Antibody variants against a Ralstonia phage tail protein

The target was a phage tail protein from Ralstonia, possibly a single domain of it: MTTFYRDADIPAMLADFGVPVAFDGITDQKGIVDYVDSVTLKENGIAGVVNKAITVQLQTSAFPSLVANNAIQKRIVVDGVTYTVRDRLQQTDGAMTHLLCTN

The starting antibody Fv, numbered sequentially along each chain, was: VH: DVQLQQSGAELVRPGASVKLSCKASGYTKGPAVMHWVKQTPVHGLEWIGAINLKYDRAAYSQKFKGKATKTADKSSSTAYMELRSLTSEDSAVYYCTIKVNGENLYPYWGQGTLVTVSS VL: DIVMTQSPKSMSMSVGERVTLSCKASENLIFTISWYQQKPEQSPKLLIYGVRHHFTGVPDRFTGSGSATDFTLTLSSVQAEDLADYYCGQYSLVFLTFGAGTKLELK

Folding the sequences together gives this model.
Amino acid sequence: MTTFYRDADIPAMLADFGVPVAFDGITDQKGIVDYVDSVTLKENGIAGVVNKAITVQLQTSAFPSLVANNAIQKRIVVDGVTYTVRDRLQQTDGAMTHLLCTN
Amino acid sequence: DVQLQQSGAELVRPGASVKLSCKASGYTKGPAVMHWVKQTPVHGLEWIGAINLKYDRAAYSQKFKGKATKTADKSSSTAYMELRSLTSEDSAVYYCTIKVNGENLYPYWGQGTLVTVSS
Amino acid sequence: DIVMTQSPKSMSMSVGERVTLSCKASENLIFTISWYQQKPEQSPKLLIYGVRHHFTGVPDRFTGSGSATDFTLTLSSVQAEDLADYYCGQYSLVFLTFGAGTKLELK
């Protein structure tokens, strides 16, 4: 992680590098997406058969469910594709939330 | 298939500056982020920072803030990195790598540029 | 910051031996680990992505595994052409993290 992505820089980072995200009824946000191997998910005990898996980095303060730590099992639309939130992956900086999502 | 072509080796004196380039071709329209990586035998691979090729906006690791400046030329899909106030500790191979969000699970790498800083 | 810790720092091997390289992440990265091989005076070459998937042309003797924060790269039978530096890394769109590398050399 780089300290360059402090709170003051997060909106610019998301605007420049992110894809459109709709979550919590909020539709004007972006998230940084990385694709995840679905076989690796199964080997790590993530329930269910998955077609596709991603991690999504979101600004925590932009979403009530992230602030309340209540995102698991909710639906999220990432770059036009609907996923289910399976897990919240923690980082040392709480300004960004990492979600593991599958569909 | 994405290809990255980096500028040639540089031999420079301490205190000078050098500007390295990395030209990308063959990627699709997703967000394309060019990364710069420094490699020395002592430290291995170190991330320097990233630049968005579309918006000419840069991020830096804390270690390299102030040492490196990155720019992009959108018309040529070329990223540049200027290293200033060179010392022997800046002697390294510098790589560019690119990942296009949503297209693949792995980055593409340039061939590297050797920078040698000597008296 | 995410820190990737590789071990051992170096090892000396004979051809045909089984080798296991370790990479430990300071945070849970179970889905983003890649492994790279680098021979002298060459660029890093991707071997494994997504913990265990072979990049094109990578021999079957290379196996990636692991979960959560602990990941390994195994060579079932080391060949002379496998003598190189090996790096693990996490690659996201906006930042990269690498281990310090493991040097594999002949006895």
């Amino acid at each position: 992680m780089t300290t360059f992505y402090r709170d003051a820089d997060i909106p610019a980072m998301l605007a420049d590098f992110g894809v459109p995200v709709a979550f919590d009824g909020i539709t004007d946000q972006k998230g940084i997406v990385d694709y995840v191997d679905s076989v690796t998910l199964k080997e790590n005990g993530i329930a269910g058969v998955v077609n596709k898996a991603i991690t999504v980095q979101l600004q925590t303060s932009a979403f009530p469910s992230l602030v309340a730590n209540n995102a698991i099992q909710k639906r999220i639309v990432v770059d036009g594709v609907t996923y289910t939130v399976r897990d919240r992956l923690q980082q040392t900086d709480g300004a960004m939330t990492h979600l593991l999502c599958t569909n | 298939d994405v290809q990255l072509q980096q500028s040639g080796a540089e031999l420079v004196r301490p205190g000078a500056s050098v500007k390295l380039s990395c030209k990308a071709s063959g990627y699709t329209k997703g967000p394309a982020v060019m990364h710069w990586v420094k490699q020395t035998p002592v430290h291995g691979l170190e991330w320097i920072g990233a630049i968005n090729l579309k918006y000419d906006r840069a991020a830096y690791s804390q270690k390299f803030k102030g040492k490196a400046t990155k720019t992009a030329d959108k018309s040529s899909s070329t990223a540049y990195m200027e290293l200033r106030s060179l010392t022997s500790e800046d002697s390294a191979v510098y790589y560019c790598t690119i990942k296009v969000n949503g297209e693949n699970l792995y980055p593409y790498w340039g061939q590297g540029t050797l920078v040698t800083v000597s008296s | 910051d995410i820190v990737m810790t590789q071990s051992p720092k170096s090892m000396s091997m004979s051809v045909g031996e089984r080798v296991t390289l370790s990479c430990k992440a300071s945070e849970n990265l179970i889905f983003t680990i890649s492994w790279y091989q680098q021979k002298p005076e060459q660029s890093p070459k991707l071997l494994i992505y997504g913990v265990r998937h072979h990049f094109t042309g990578v021999p079957d003797r290379f196996t990636g595994s692991g979960s959560a924060t602990d990941f390994t790269l195994t060579l079932s039978s080391v060949q002379a052409e496998d003598l190189a530096d090996y790096y693990c890394g996490q690659y996201s769109l906006v930042f990269l993290t690498f281990g310090a590398g493991t040097k594999l050399e002949l006895k």

All structures and binding changes described here were predicted by computation, not observed in experiments.

The first variant carried heavy N101R in CDR-H3, where the asparagine only grazed target V33 and Y35. Computed binding was essentially unchanged, and the starting design was kept. The longer arginine reached target V19, but that contact brought no evident benefit.

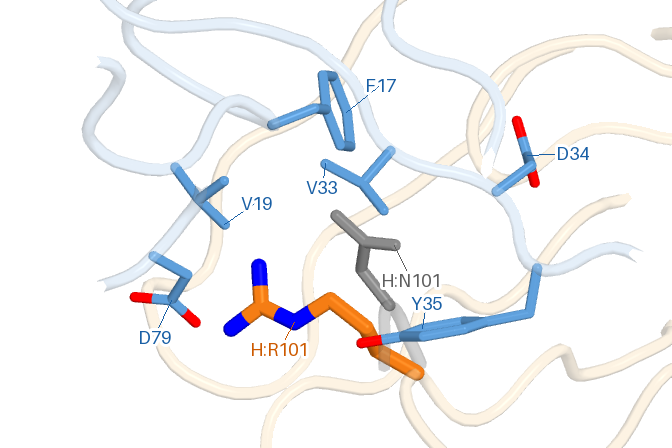
Heavy N101R near target V19, V33 and Y35, with the old side chain in gray, the new one in orange and target residues in blue. Here and below, any dashes link polar atoms that lie close in one sampled model; the description keeps to bonds found in a majority of the models.

The next variant combined heavy G102Y in CDR-H3 with light Y91F and V94H in CDR-L3. The glycine had brushed target Y35, the tyrosine had no steady contact, and the valine lay against target M13, F17 and I32. The combination was predicted to impair binding and was dropped. It could not be placed reliably on the target. A polar histidine may have suited the valine's hydrophobic surroundings poorly, but the mutations were not separated.

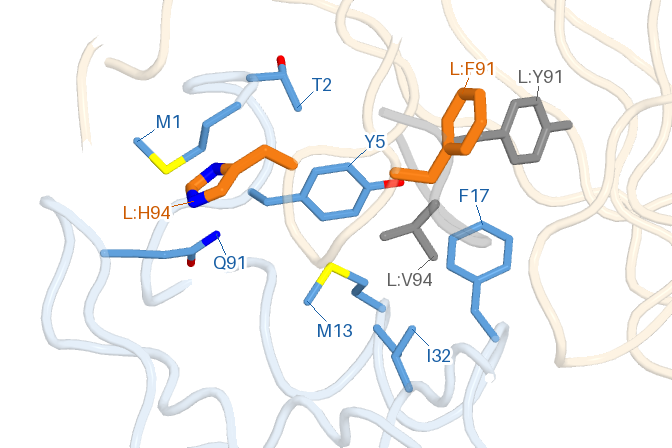
Light V94H and Y91F, laid onto the earlier pose, near target Y5, M13, F17 and I32.

Heavy A58G removed a CDR-H2 methyl group from a residue in faint contact with target F4. The variant ranked about level with the start and was not kept. The antibody shifted, the glycine skimmed target F4, D16 and F17, and light E27 met target T92. The methyl apparently mattered little.

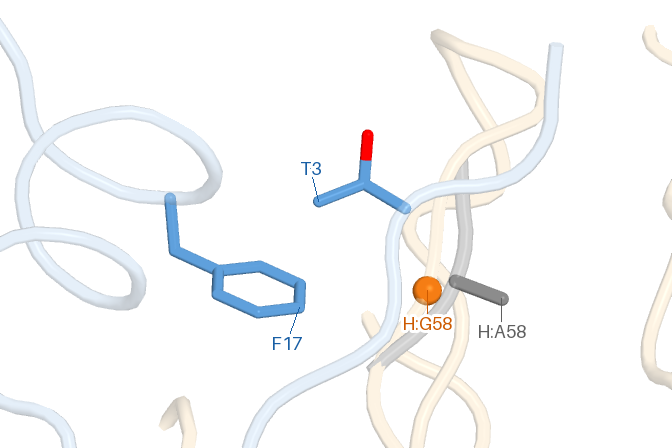
Heavy A58G near target T3 and F17, with the old binder laid onto the new pose.

Heavy Y55R in CDR-H2 came together with light S92L and V94L in CDR-L3. The tyrosine had been marginally in touch with target D16 and the serine with target D34 and Q57, while the valine sat on target M13, F17 and I32. The set was expected neither to help nor to hurt and was left behind. In a shifted pose, light L92 found target F4, Y5 and H98, but light L94 lacked the I32 contact and heavy R55 came near the like-charged target K30. Gains and losses may have cancelled.

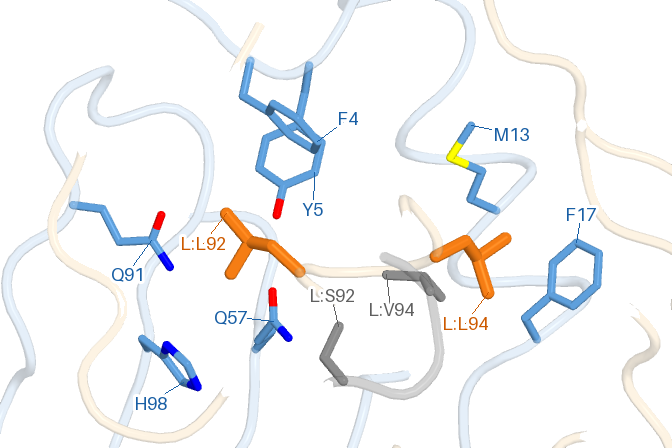
Light V94L and S92L among target F4, Y5, M13, F17 and H98.

Another variant joined heavy N101G and G102R to light F31L in CDR-L1. The heavy residues had made only light contact around target V33 and Y35, and the phenylalanine rested on target T40. Computed binding stayed about the same, so the start remained the best design so far. Heavy R102 reached target V19 and formed a salt bridge with target D79, heavy G101 grazed target F17, and light L31 touched target V36, T40 and T55. However, the pose moved and heavy K99 lost its salt bridge to target D34, perhaps offsetting the new one.

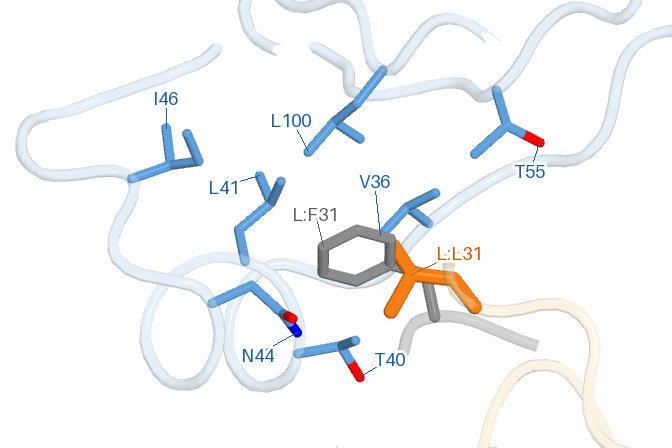
Light F31L near target V36, T40 and T55.

Light I30T, R52S and V94I changed all three light CDRs. The isoleucine had grazed target N44, the arginine formed a salt bridge with target E43, and the valine contacted target M13, F17 and I32. This variant ranked lower and was discarded. Its position on the target was uncertain. Serine cannot supply the arginine's charge, a plausible cost, though either other mutation could have contributed.

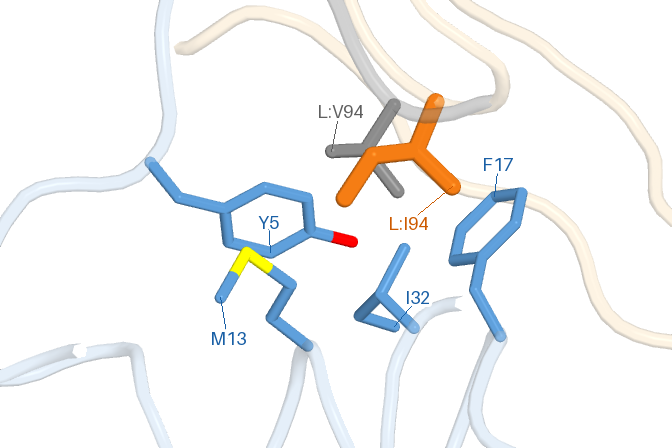
Light V94I with target Y5, M13, F17 and I32.

Heavy V33I in CDR-H1 and R57K in CDR-H2 were combined with light S92F. The valine had lain against target F17, the arginine formed a salt bridge with target D16, and the serine scarcely reached target D34 and Q57. Together they were predicted to improve binding, and all three were carried forward as the best design so far. Heavy I33 stayed on target F17, and heavy K57 stayed against target D16 without the salt bridge. Light F92 settled against target Y5, Q91 and M96, and the shifted pose brought light N28 to target L89 and Q91. A ring covering surface that serine could not reach is an attractive explanation, but this variant did not isolate it.

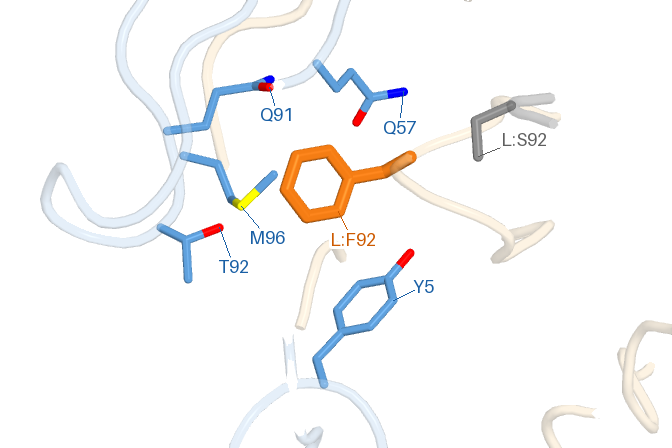
Light S92F near target Y5, Q91 and M96, with the old binder laid onto the new pose.

On this background, heavy N101L replaced an asparagine lying loosely beside target V19, V33 and Y35. Predicted binding hardly moved, and the asparagine stayed. Leucine only skimmed the same residues and target F17. The position seemed too peripheral for added hydrophobicity to pay off.

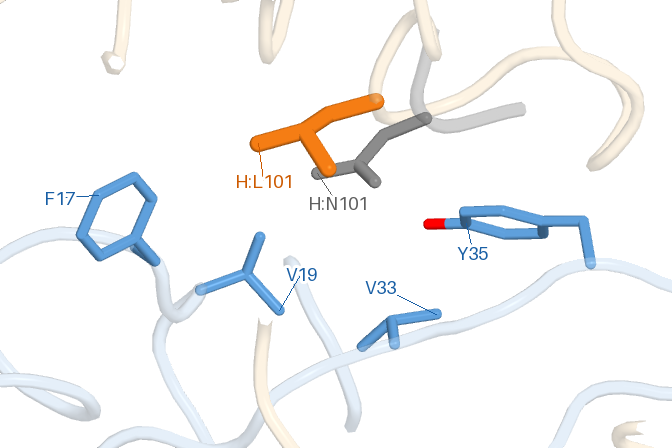
Heavy N101L beside target F17, V19, V33 and Y35.

Light F92L exchanged the ring that lay against target Y5, Q91 and M96 for a branched side chain. Computed binding went down, and phenylalanine was retained. Leucine contacted target F4, Y5 and H98 instead, and as the pose shifted, heavy L105 lost target Y35, V36 and D37. This suggested that the broad ring held the antibody in a more favorable position than leucine could.

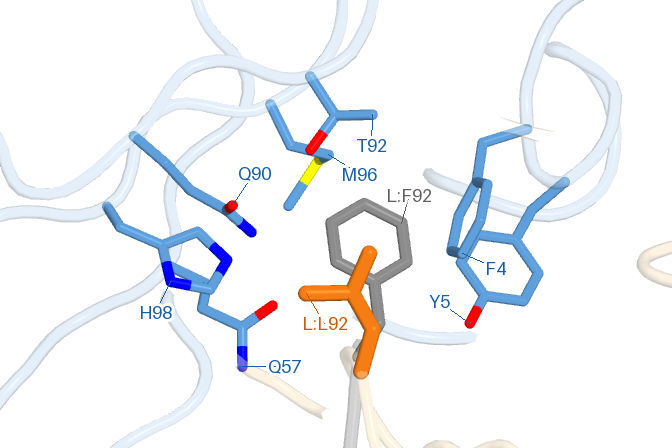
Light F92L among target F4, Y5, M96 and H98.

Heavy G102F was then tried with light I30L in CDR-L1 and F95P in CDR-L3. The glycine had brushed target Y35, the isoleucine contacted target L89 and H98, and the phenylalanine covered target F4, Y5 and M13. The set was predicted to destabilize the complex severely and was dropped. No dependable placement emerged. Proline restricts the backbone and might have distorted CDR-L3, but the result could not be assigned to one mutation.

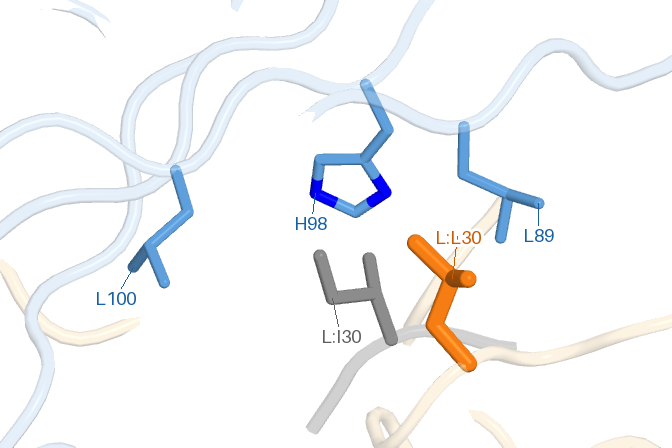
Light I30L, laid onto the earlier pose, near target L89, H98 and L100.

Heavy K57E reversed the charge of the CDR-H2 residue resting against target D16. The mutation was expected to hurt binding, so lysine remained. Glutamate still touched that aspartate, putting like charges side by side, and their repulsion was the likely cause.

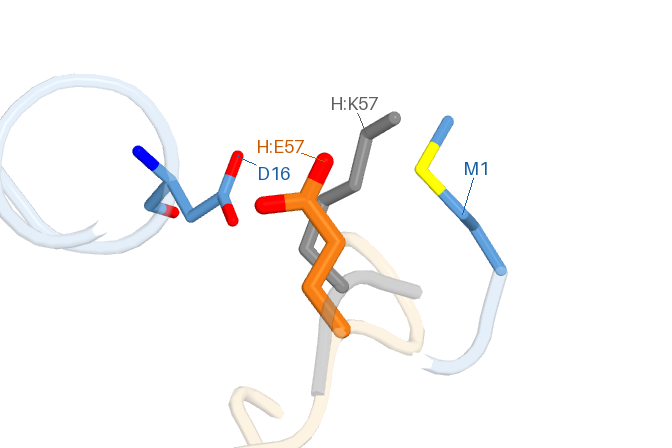
Heavy K57E with target M1 and D16.

Light V94L, now alone, lengthened the side chain on target M13 and F17. It ranked lower than the best design so far and was not adopted. Leucine kept both partners, but heavy A50 lost target F17, heavy K99 lost target D34 and heavy L105 lost target D37. The extra bulk may have nudged the heavy chain away.

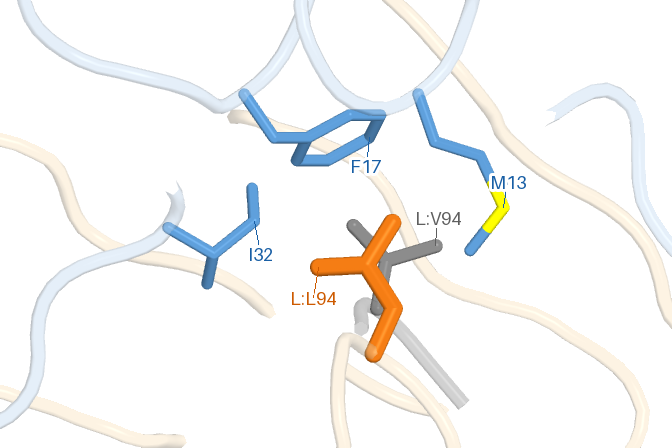
Light V94L against target M13, F17 and I32.

Heavy G102F was also made singly, at the glycine that just reached target Y35. Computed binding went up, and this became the best design so far. The ring lay against target V19, V33 and Y35, and its backbone hydrogen-bonded to that of Y35. Heavy N104 also gained target D34 and light F31 gained target I46, although heavy K99 and L105 gave up contacts. The phenylalanine probably covered a hydrophobic strand surface that glycine left open. The earlier loss with this mutation therefore seemed to depend on the accompanying light I30L, F95P or both.

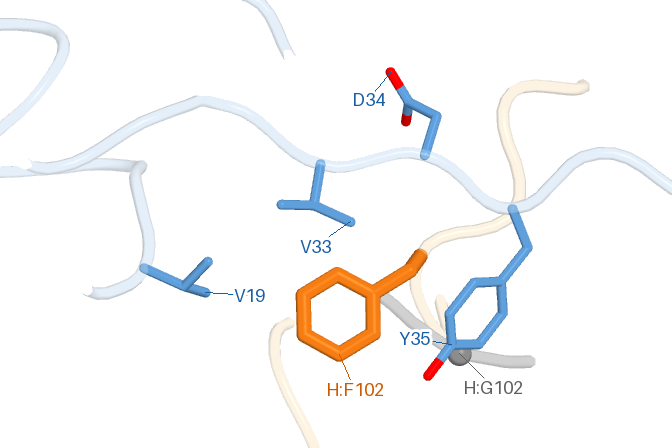
Heavy G102F near target V19, V33 and Y35, with the old binder laid onto the new pose.

Light F31A cut back a CDR-L1 ring that by now contacted target N44, I46 and L100. This was predicted to impair binding, and the ring was kept. Alanine reached only target T40, and the hydrogen bonds from light Y49 to target D37 and from light H53 to target E43 disappeared. Light R52 regained its salt bridge with E43, but that apparently could not replace the hydrophobic contact.

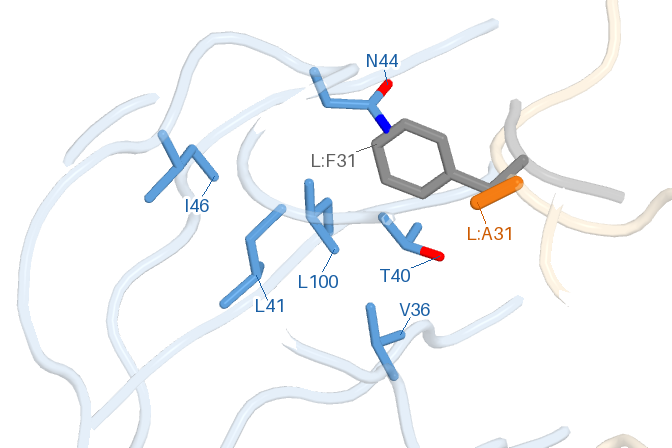
Light F31A near target T40, N44, I46 and L100.

Heavy N104P altered the CDR-H3 residue lying against target D34. The variant ranked lower and was set aside. Proline merely grazed target Y35, while light F31 lost target I46 and light H53 lost its hydrogen bond. A rigid residue without a polar side chain may have fitted poorly beside the aspartate, or reshaped the loop.

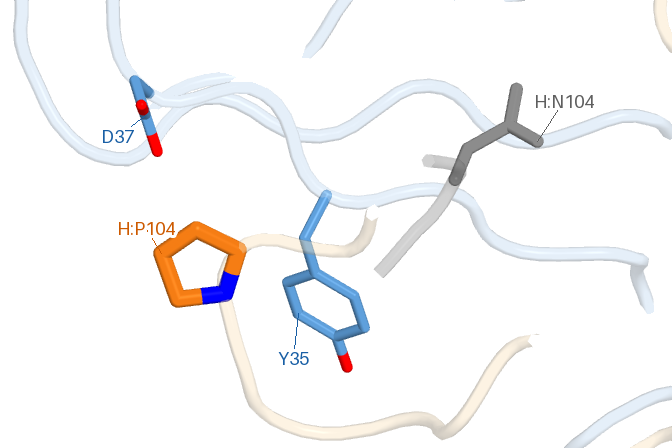
Heavy N104P near target Y35 and D37, with the old binder laid onto the new pose.

Light F95V shrank the CDR-L3 residue covering target F4, Y5 and M13. It was predicted to stabilize the complex and was carried forward. Valine kept target F4 and Y5 but not M13, light F92 gained target Q57, and light H53 lost its hydrogen bond to target E43. These contacts did not clearly explain the gain, though a smaller side chain may have let the loop sit more comfortably.

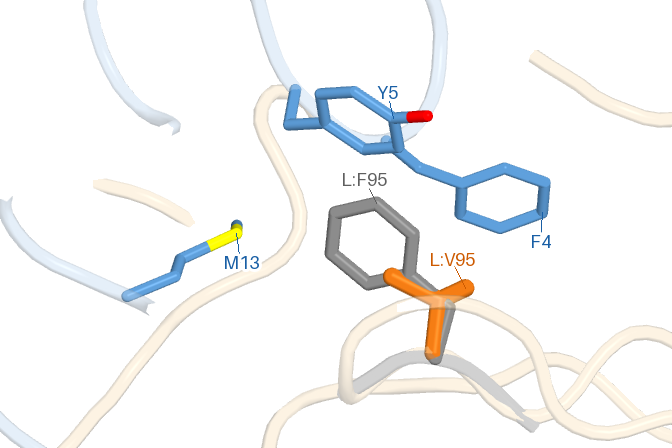
Light F95V against target F4, Y5 and M13.

Heavy Y55R and D56L in CDR-H2 were combined with light V94L. Neither heavy residue had a steady target contact, and the valine lay on target M13 and F17. Computed binding fell, and none of the mutations was kept. Heavy R55 hydrogen-bonded to the backbone of target A15 and D16 but again approached target K30, heavy L56 found no steady partner, and light L94 added target I32. Charge repulsion or the leucine at light 94, unfavorable earlier on its own, may have outweighed the added contacts.

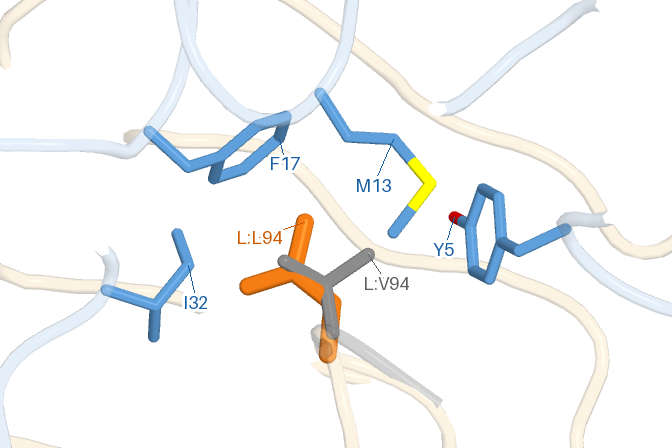
Light V94L near target Y5, M13, F17 and I32.

The best design overall carried heavy V33I, R57K and G102F with light S92F and F95V. It ranked far higher than the start, with moderate confidence in its predicted interface. Its sequence was: VH: DVQLQQSGAELVRPGASVKLSCKASGYTKGPAIMHWVKQTPVHGLEWIGAINLKYDKAAYSQKFKGKATKTADKSSSTAYMELRSLTSEDSAVYYCTIKVNFENLYPYWGQGTLVTVSS VL: DIVMTQSPKSMSMSVGERVTLSCKASENLIFTISWYQQKPEQSPKLLIYGVRHHFTGVPDRFTGSGSATDFTLTLSSVQAEDLADYYCGQYFLVVLTFGAGTKLELK

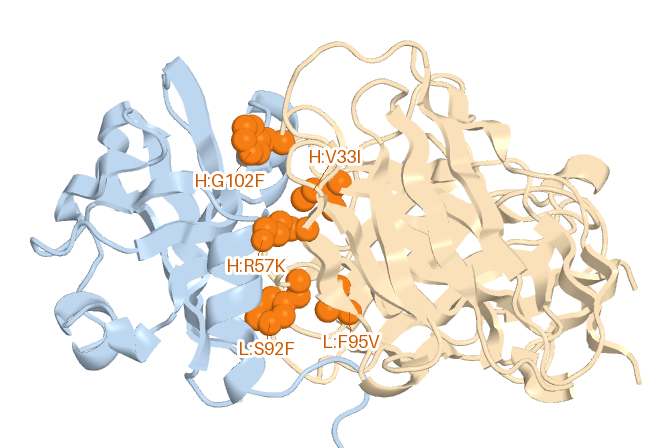
The final complex, with the target in pale blue, the binder in pale orange and side chains that differ from the start as orange spheres.

Against this target, the predictions favored hydrophobic side chains sized to each patch. Phenylalanine was preferred at heavy 102 over target V19, V33 and Y35, at light 92 against target Q57, Q91 and M96, and at light 31 by target V36, I46 and L100. Compact valines were preferred at light 94, on target M13 and F17, and at light 95, on target F4 and Y5. Heavy I33, A50 and A59 also gathered around target F17, although their individual contributions were not tested.

Near the target's acidic residues, the predictions favored positive or polar partners: lysine at heavy 57 beside D16, and asparagine at heavy 104 beside D34, which also formed a salt bridge with heavy K99. Mutations at heavy 58 and 101 made little difference. The predictions argued against a negative charge at heavy 57, proline at heavy 104, leucine at light 92 or 94, and alanine at light 31. Proline at light 95 remained suspect, but was only tried in combination.